Designing an antibody Fv against a Caballeronia DUF4952 domain-containing protein

Target, the Caballeronia DUF4952 domain-containing protein: MCGDFLKAEGLQRADVKFVACKPGEFGGIDKLSAEYRVQGKDVTSVENWLVKLAHVRRLKRACCIWETSRGNFKGRDGSEYEVSMAAETTVSSRRDLPKVPFFHLTVTHYLRSP

Starting Fv, numbered sequentially along each chain: VH: QVQLVQSGAEVKKPGSSVKVSCKASGGSVRRNAFSWVRQAPGQGLEWMGWIVLIYGATNYAQKFQGRVIITADESSNTAYMELNSLKSEDTAVYYCAKLPSEENLFGIIRFLSGFDIWGQGTMVTVSS VL: DIVLTQTPLSLPVSLGDQASISCRSSQSLEDEDGDIELHWYLQKPGQSPKLLIYKVSNRFSGVPDRFSGSGSGTDFTLKISRVEAEDLGVYFCSQSNQDFDTTFGAGTKLELK

Backbone model:
């Protein structure tokens, strides 16, 4: 069921704010994506948490964006989740990432096909 | 599929400028990233710079700083490279080339290094 | 500034030979995650370059499996297991940094003996 997957898994954080949940690229029950926002001031704390939770590689700059790798974690019932965090920004130094207004964080729930 | 078609060959005198066009089809110039690469006769490849219109960003190779201007026009779906103060050593084939891209569920477009699609090239000859 | 040195500059072959082309970087191309933005292109006579291998070892779409790339740190290799006539031309390696500043090797001409 599409919704706040972090809340459902007991992983909710005050600094990771739920925005919406929608079907994945296939438009079906196979994949559901929950979108969250993280303020720039909180980004380092959330990044450290994602490294520990899902083994993401830390935010890395490529031209015009900063993004983590995609990481994975399992839910209570064996549900499979993928997580990543990214922002579009001209900020060129990790030191200045807190100045970015917000980062996007996506949790994707992979469902087994019926 | 994106295709890149460049403007025709040009003959220029030293001290003048050239502006080469690169028209994209099968994709938007706004949502793509484009590099310019040149090749002097019998020589290797030399990167000149790139533009990413959606992020308002350009970057130029140090050798061409102050002489090259890379622009793009969304309405005509065309990228441009202008090289000023031409010298005989600027005689080369000039290529536009596209960087690969991916779009995530946020609508963020991530560009990858490397050049997957190239224009046919534009010969620019600088002679007195 | 990163310099890519290709060897040999000319590689004469017979059809069906194995071929090996080297690209050496003046400094390590590995980023903090171990990712390497080193790519290989083939330019056939009178044509634009075409991407063959991206990120050291990944074949681009439509590239035959007789092409393989390998390497790490400063030393990279493109191999062709059995050279065909369509493989003749000039091979370039390239590298890019996080700002996508790009440099190319001088090229290796693969030609018939």
């Amino acid at each position: 069921m599409c919704g706040d997957f972090l809340k459902a898994e007991g992983l909710q954080r005050a600094d990771v704010k739920f925005v919406a949940c929608k079907p994945g690229e296939f438009g079906g029950i196979d994949k559901l994506s929950a979108e969250y926002r993280v303020q720039g001031k909180d980004v380092t704390s959330v990044e450290n948490w994602l490294v520990k939770l899902a083994h993401v590689r830390r935010l890395k700059r490529a031209c015009c964006i900063w993004e983590t790798s995609r990481g994975n974690f399992k839910g209570r019932d064996g549900s499979e989740y993928e997580v990543s965090m990214a922002a579009e920004t001209t900020v060129s130094s990790r030191r200045d990432l807190p100045k970015v207004p917000f980062f996007h964080l996506t949790v994707t729930h992979y469902l087994r096909s019926p | 599929q994106v295709q890149l078609v460049q403007s025709g060959a040009e003959v220029k005198k030293p001290g003048s400028s050239v502006k080469v066009s690169c028209k994209a089809s099968g994709g938007s110039v706004r949502r793509n990233a484009f590099s310019w690469v040149r090749q002097a006769p019998g020589q290797g490849l030399e990167w000149m710079g790139w533009i990413v219109l959606i992020y308002g960003a350009t970057n130029y190779a140090q050798k061409f700083q102050g002489r090259v201007i890379i622009t793009a026009d969304e309405s005509s779906n065309t990228a441009y490279m202008e090289l000023n103060s031409l010298k005989s050593e600027d005689t080369a084939v000039y290529y536009c080339a596209k960087l690969p891209s991916e779009e995530n569920l946020f609508g963020i477009i991530r560009f990858l290094s490397g050049f997957d699609i190239w224009g046919q090239g534009t010969m620019v000859t600088v002679s007195s | 500034d990163i310099v890519l040195t290709q060897t040999p500059l000319s590689l004469p072959v017979s059809l069906g030979d194995q071929a090996s082309i080297s690209c050496r970087s003046s400094q390590s191309l590995e980023d903090e995650d171990g990712d390497i933005e080193l790519h290989w292109y083939l330019q056939k006579p009178g044509q634009s370059p075409k991407l063959l291998i991206y990120k050291v070892s990944n074949r681009f779409s439509g590239v035959p499996d007789r092409f393989s790339g390998s390497g790490s740190g400063t030393d990279f290799t493109l191999k062709i297991s059995r050279v065909e006539a369509e493989d003749l031309g000039v091979y370039f390696c390239s590298q890019s940094n996080q700002d996508f500043d790009t440099t190319f090797g001088a090229g290796t001409k693969l030609e018939l003996k």

All structures and binding outcomes here are computed predictions, not measurements.

1. VH L105I with VH G107N may render the binder less potent than the reference, meaning the best design so far, initially the starting Fv. VH Ile105 rests against target Lys22 and Ser33, which the leucine only grazes, while VH Asn107 remains as marginal at target Glu88 as the glycine. Elsewhere VL Phe100 loses target Ala62, but the contacts do not clearly explain the decline.

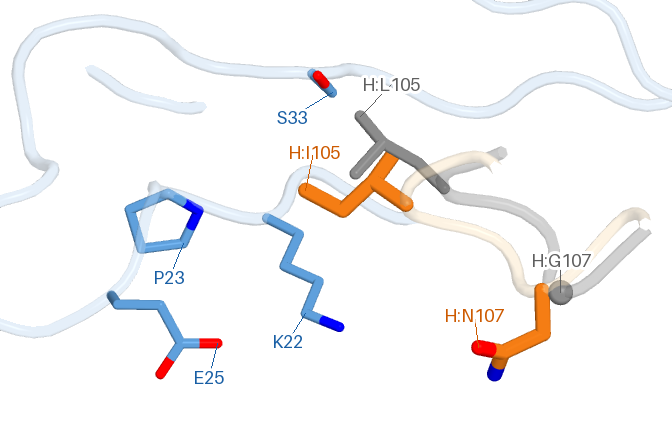
VH L105I and G107N near target Lys22 and Ser33, with old side chains gray, new ones orange and target residues blue. The close-ups each come from a single predicted structure, whose polar contacts are dashed; only those that persist from model to model count as bonds in the text.

2. The VH F106D, VH I108V variant loses predicted affinity. In CDR-H3, VH Phe106 lies against target Glu35 and Thr106, whereas aspartate only brushes the surface. VH Val108 keeps target Ile65 and Glu88 but no longer reaches target His104. Both substitutions remove nonpolar bulk, which probably leaves the target's strands less well covered.

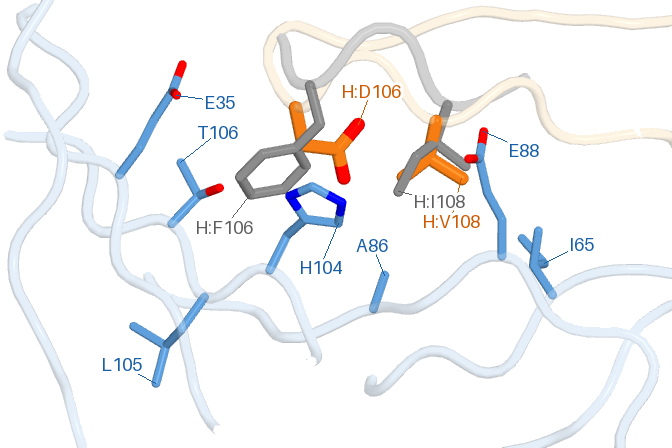
VH F106D and I108V with target Glu35, Ile65, Glu88, His104 and Thr106.

3. Owing to VL D31T and VL D99G, the modelled complex weakens greatly. In the reference, VL Asp31 of CDR-L1 forms a salt bridge with target Lys60, and VL Asp99 of CDR-L3 with target Arg61. The variant has no reliable placement, plausibly because neither replacement can pair with those positive charges.

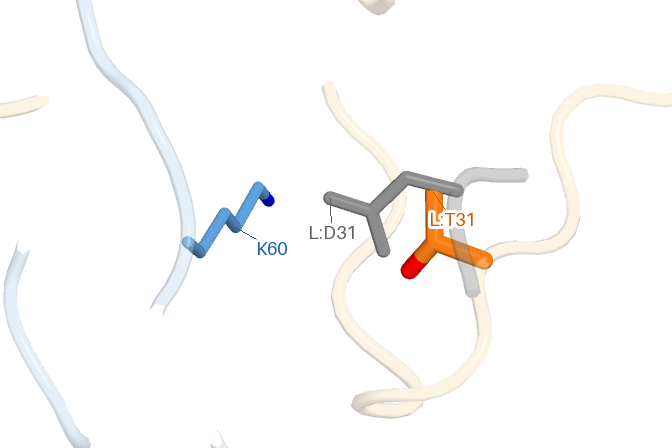
VL D31T beside target Lys60.

4. With VH F106I and VL D99Q, predicted affinity falls below the reference. The binder shifts, and VH Ile106 meets target Ser84, Met85, Ala86 and His104 instead of Glu35 and Thr106. Neutral VL Gln99 only skims target Arg61, so the lost salt bridge may outweigh the new packing.

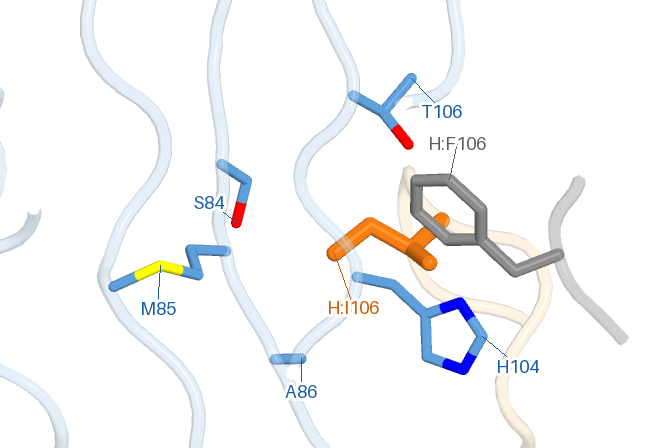
VH F106I with target Ser84, Met85, Ala86, His104 and Thr106, the old binder overlaid on the new pose.

5. Swapping in VH S101W and VH I108F is expected to give a stronger binder. VH Phe108 keeps the isoleucine's contacts with target Ile65, Glu88 and His104 and adds target Ala86 and Ala87, whose small side chains likely leave room for a flat ring. VH Asn104 gains a hydrogen bond to target Glu67, and VH Leu105 reaches target Arg70. VH Trp101, like the serine, has no lasting target contact, although an indirect contribution is possible. Both substitutions enter the reference.

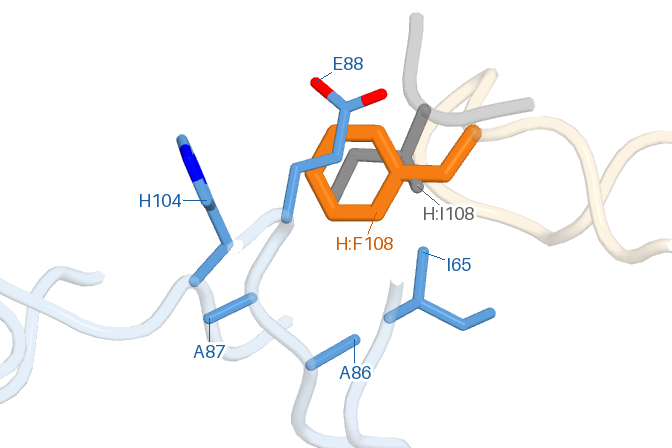
VH I108F with target Ile65, Ala86, Ala87, Glu88 and His104.

6. VL E32R with VL D35Y may leave the binder far less potent. In the reference, VL Glu32 lies at the fringe of target Lys60, and VL Asp35 forms a salt bridge with it. The variant cannot be placed with confidence. Removing acids and adding an arginine probably makes CDR-L1 a poor match for this basic patch.

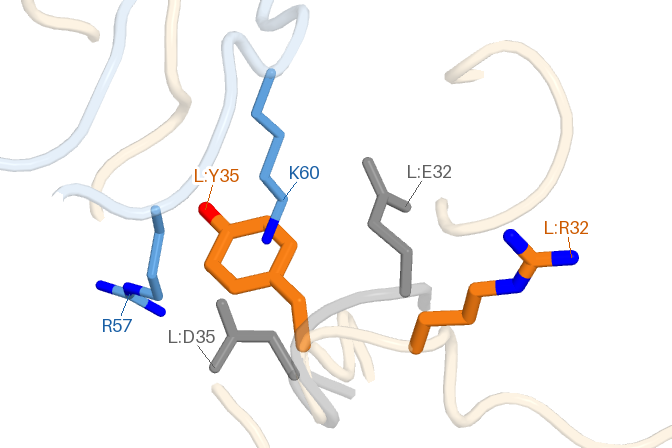
VL E32R and D35Y near target Arg57 and Lys60, the variant overlaid on the earlier pose.

7. The VH Y55A, VL D99V variant loses much of its predicted affinity. VH Tyr55 in CDR-H2 leans on target Cys64 and Glu88 and hydrogen-bonds to the latter, while VL Asp99 pairs with target Arg61. The small nonpolar replacements can supply neither polar interaction, which may be why no dependable pose emerges.

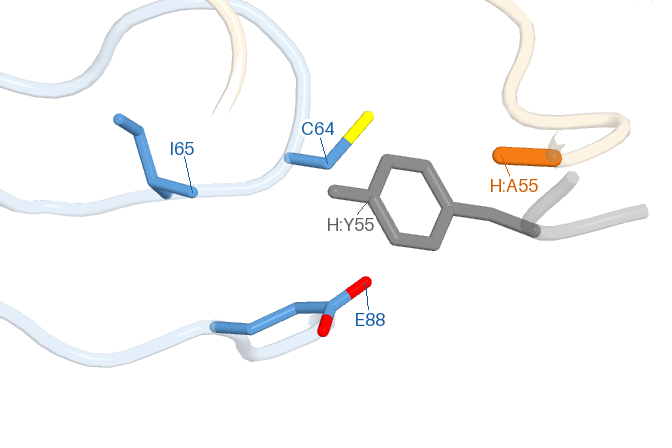
VH Y55A with target Cys64, Ile65 and Glu88.

8. With VH L53P and VH Y55R, the computed complex weakens sharply. VH Leu53 has no persistent target contact, but proline could distort CDR-H2, and arginine gives up the VH Tyr55 ring that covers target Cys64 and Glu88. The binding geometry is uncertain, and either substitution could be responsible.

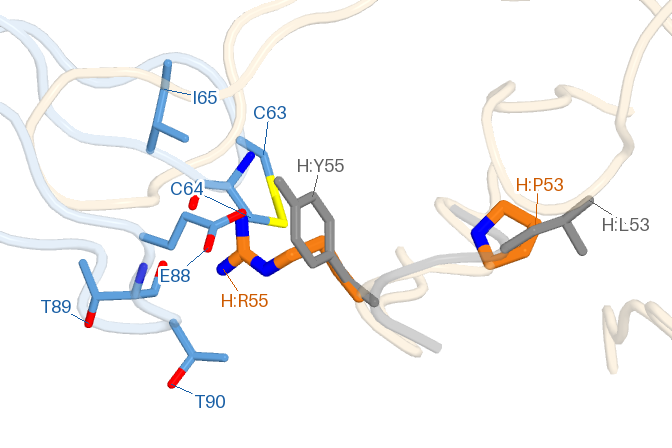
VH L53P and Y55R near target Cys64 and Glu88, the variant overlaid on the earlier pose.

9. For VH A57F and VL E32D, predicted affinity drops far below the reference. The original residues only graze the target, VH Ala57 at Cys64 and VL Glu32 at Lys60, yet the variant finds no convincing pose. Phenylalanine might crowd the interface, but these slight contacts do not explain so large a loss.

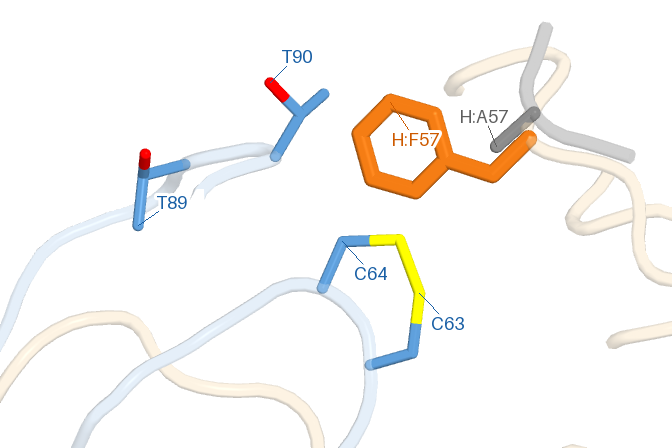
VH A57F near target Cys63 and Cys64, the variant overlaid on the earlier pose.

10. Introducing VH F106Y and VL D35Q is predicted to make a much weaker binder. In the current reference, VH Phe106 spans target Ser84 to Ala86 and His104 to Thr106, and VL Asp35 pairs with target Lys60. The variant's placement is unreliable. Burying a hydroxyl may be costly, and so may neutralizing the aspartate.

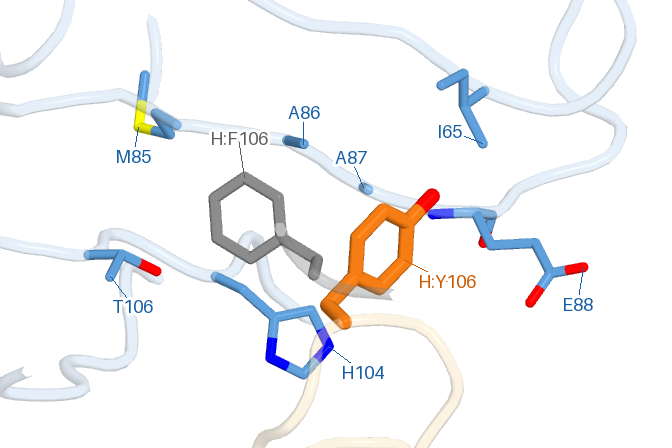
VH F106Y with target Met85, Ala86, His104 and Thr106.

11. VL Q98P with VL F100L may make the binder more potent. VL Pro98 preserves the glutamine's contact with target Arg61 and its backbone hydrogen bond to target Cys63, and VL Leu100 touches that cysteine as the phenylalanine does. The gains appear in CDR-H3, where VH Arg110 reaches target Ala62 and VH Phe111 forms a backbone hydrogen bond with target Cys63. A stiffer, slimmer CDR-L3 perhaps lets its neighbouring loop settle closer. This becomes the reference.

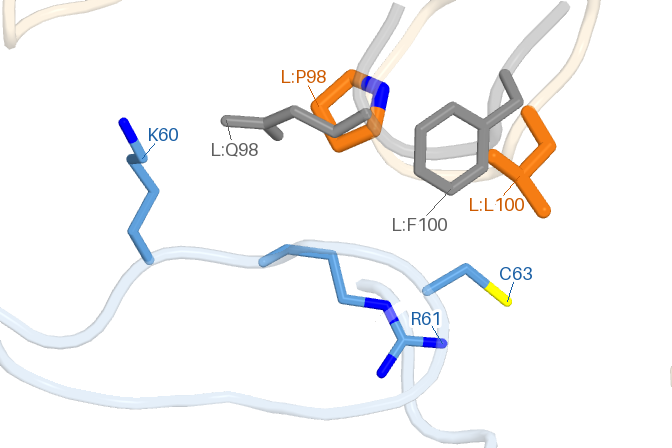
VL Q98P and F100L with target Lys60, Arg61 and Cys63.

12. The VH F108V, VH R110D variant suffers a large loss of predicted affinity, with no trustworthy pose. Valine is probably too small for the phenylalanine's footprint around target Ile65, Ala86 and His104. Aspartate replaces the salt bridge from VH Arg110 to target Glu67 with a like charge, which likely repels.

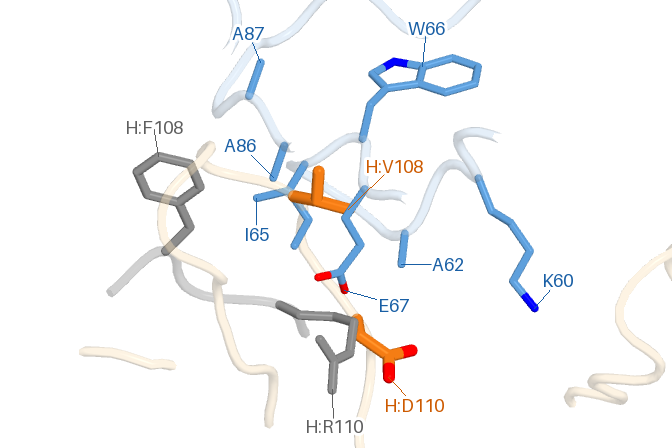
VH F108V and R110D near target Ile65, Glu67 and Ala86, the variant overlaid on the earlier pose.

13. Owing to VL P98V and VL D99V, the modelled complex becomes much weaker. VL Val98 retains the proline's contacts, but VL Val99 drops out of the interface, forfeiting the salt bridge to target Arg61. VH Phe111 also loses its backbone bond to target Cys63. The missing charge is the likeliest cause, consistent with the other replacements of VL Asp99, though none is tested alone.

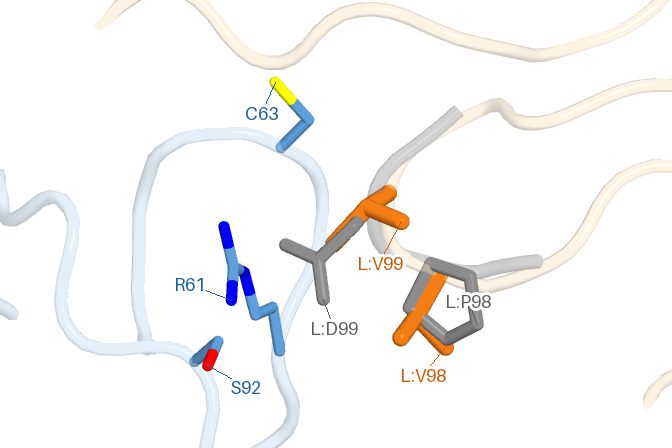
VL P98V and D99V with target Arg61 and Cys63.

14. With VH F111I and VL L100F, computed affinity decreases relative to the reference. VH Ile111 touches target Cys63 but lacks the phenylalanine's backbone hydrogen bond, and the restored VL Phe100 fails to keep the leucine's contact there. VL Pro98 also loses its backbone bond to this cysteine, suggesting that both loops sit less snugly around it.

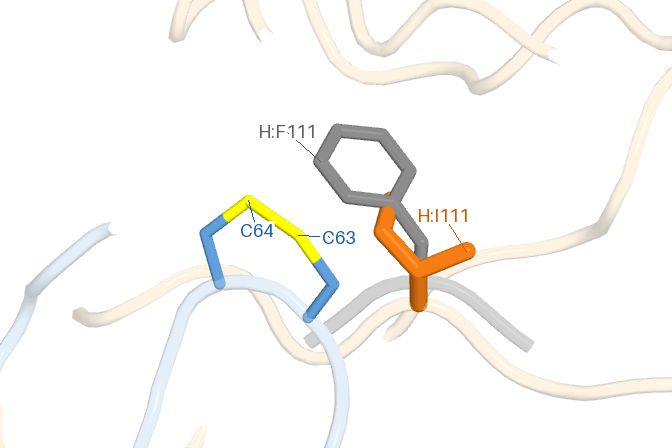
VH F111I beside target Cys63 and Cys64.

15. Swapping in VH R110Y and VH F111H is expected to give a far weaker binder. The Fv repositions, with VH Tyr110 lying against target Glu67 and Ala86 and hydrogen-bonding to target Ser84, and VH His111 engaging target Ala62 and Glu67. These and other new contacts apparently cannot make up for losing the arginine's salt bridge to target Glu67 and the backbone bond to target Cys63.

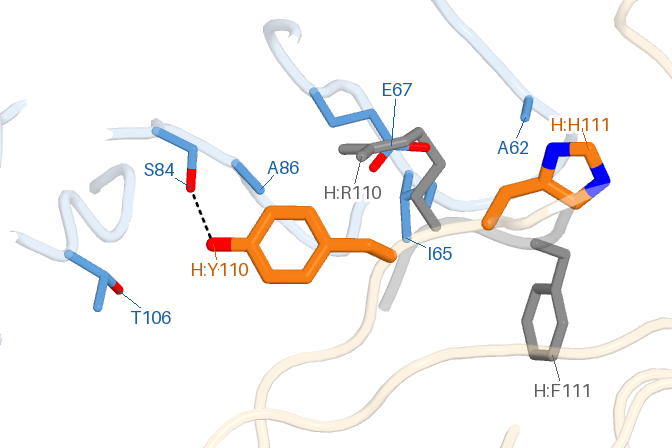
VH R110Y and F111H with target Ala62, Glu67, Ser84 and Ala86, the old binder overlaid on the new pose.

16. VH L105Q with VH G114Y may render the binder more potent. VH Gln105 keeps the leucine's contact with target Arg70 and adds a hydrogen bond to target Ser84, so an amide seems to suit this polar spot. VH Tyr114, like the glycine, stays off the target, though it could support CDR-H3. The predicted gain comes despite VL Pro98 losing its target contacts, and both substitutions are carried forward.

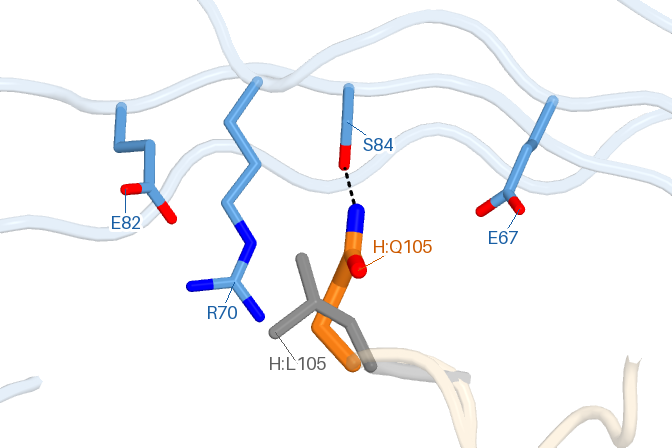
VH L105Q with target Glu67, Arg70, Glu82 and Ser84.

17. The VH Y55R, VH N104V variant loses predicted affinity by a wide margin. VH Arg55 forms a salt bridge with target Glu88 but gives up the tyrosine's contact with target Cys64. VH Val104 cannot reproduce the asparagine's hydrogen bond to target Glu67, and VH Phe106 slips off target Ser84 and Met85. A new charge pair seems insufficient to offset those losses.

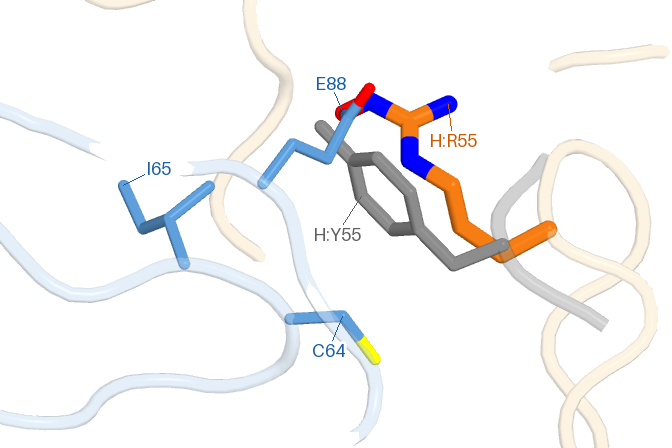
VH Y55R with target Cys64, Ile65 and Glu88.

The best design overall is variant 16, with a confidently modelled interface and far better predicted binding than the start. It carries VH S101W, L105Q, I108F and G114Y, plus VL Q98P and F100L.

Final sequence: VH: QVQLVQSGAEVKKPGSSVKVSCKASGGSVRRNAFSWVRQAPGQGLEWMGWIVLIYGATNYAQKFQGRVIITADESSNTAYMELNSLKSEDTAVYYCAKLPWEENQFGFIRFLSYFDIWGQGTMVTVSS VL: DIVLTQTPLSLPVSLGDQASISCRSSQSLEDEDGDIELHWYLQKPGQSPKLLIYKVSNRFSGVPDRFSGSGSGTDFTLKISRVEAEDLGVYFCSQSNPDLDTTFGAGTKLELK

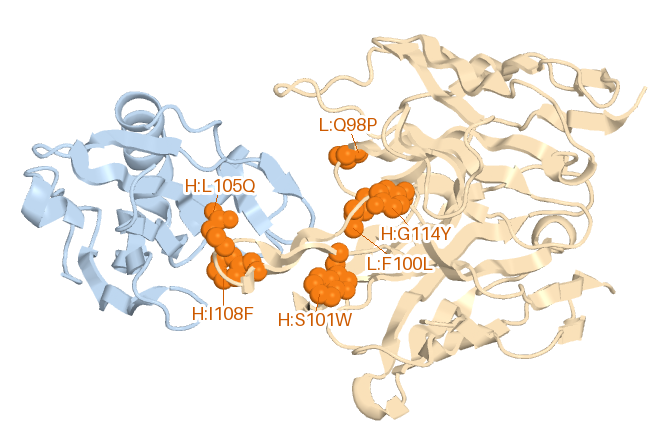
The final complex, with the target pale blue, the binder pale orange and side chains that differ from the start as orange spheres.

What this target wants has to be inferred, since every variant changes two residues. The predictions favor phenylalanines at VH 106 and 108, covering the strand surface around target Ile65, Ala86 and His104. Around them they favor specific polar partners: VH Arg110 and Asn104 for target Glu67, VH Gln105 for target Ser84, and VH Tyr55 for target Glu88, with its ring against target Cys64.

At target Cys63, the preferred arrangement combines a backbone hydrogen bond from VH Phe111 with packing from VH Trp50 and VL Leu100, supported perhaps by VL Pro98. The target's basic patch calls for acids, with VL Asp31, Asp33 and Asp35 facing Lys60 and VL Asp99 facing Arg61.

The predictions argue against neutralizing those acids, shrinking the side chains at VH 106 or 108, adding a hydroxyl at VH 106, or replacing VH Tyr55 or Arg110, even when the replacement offers new contacts of its own.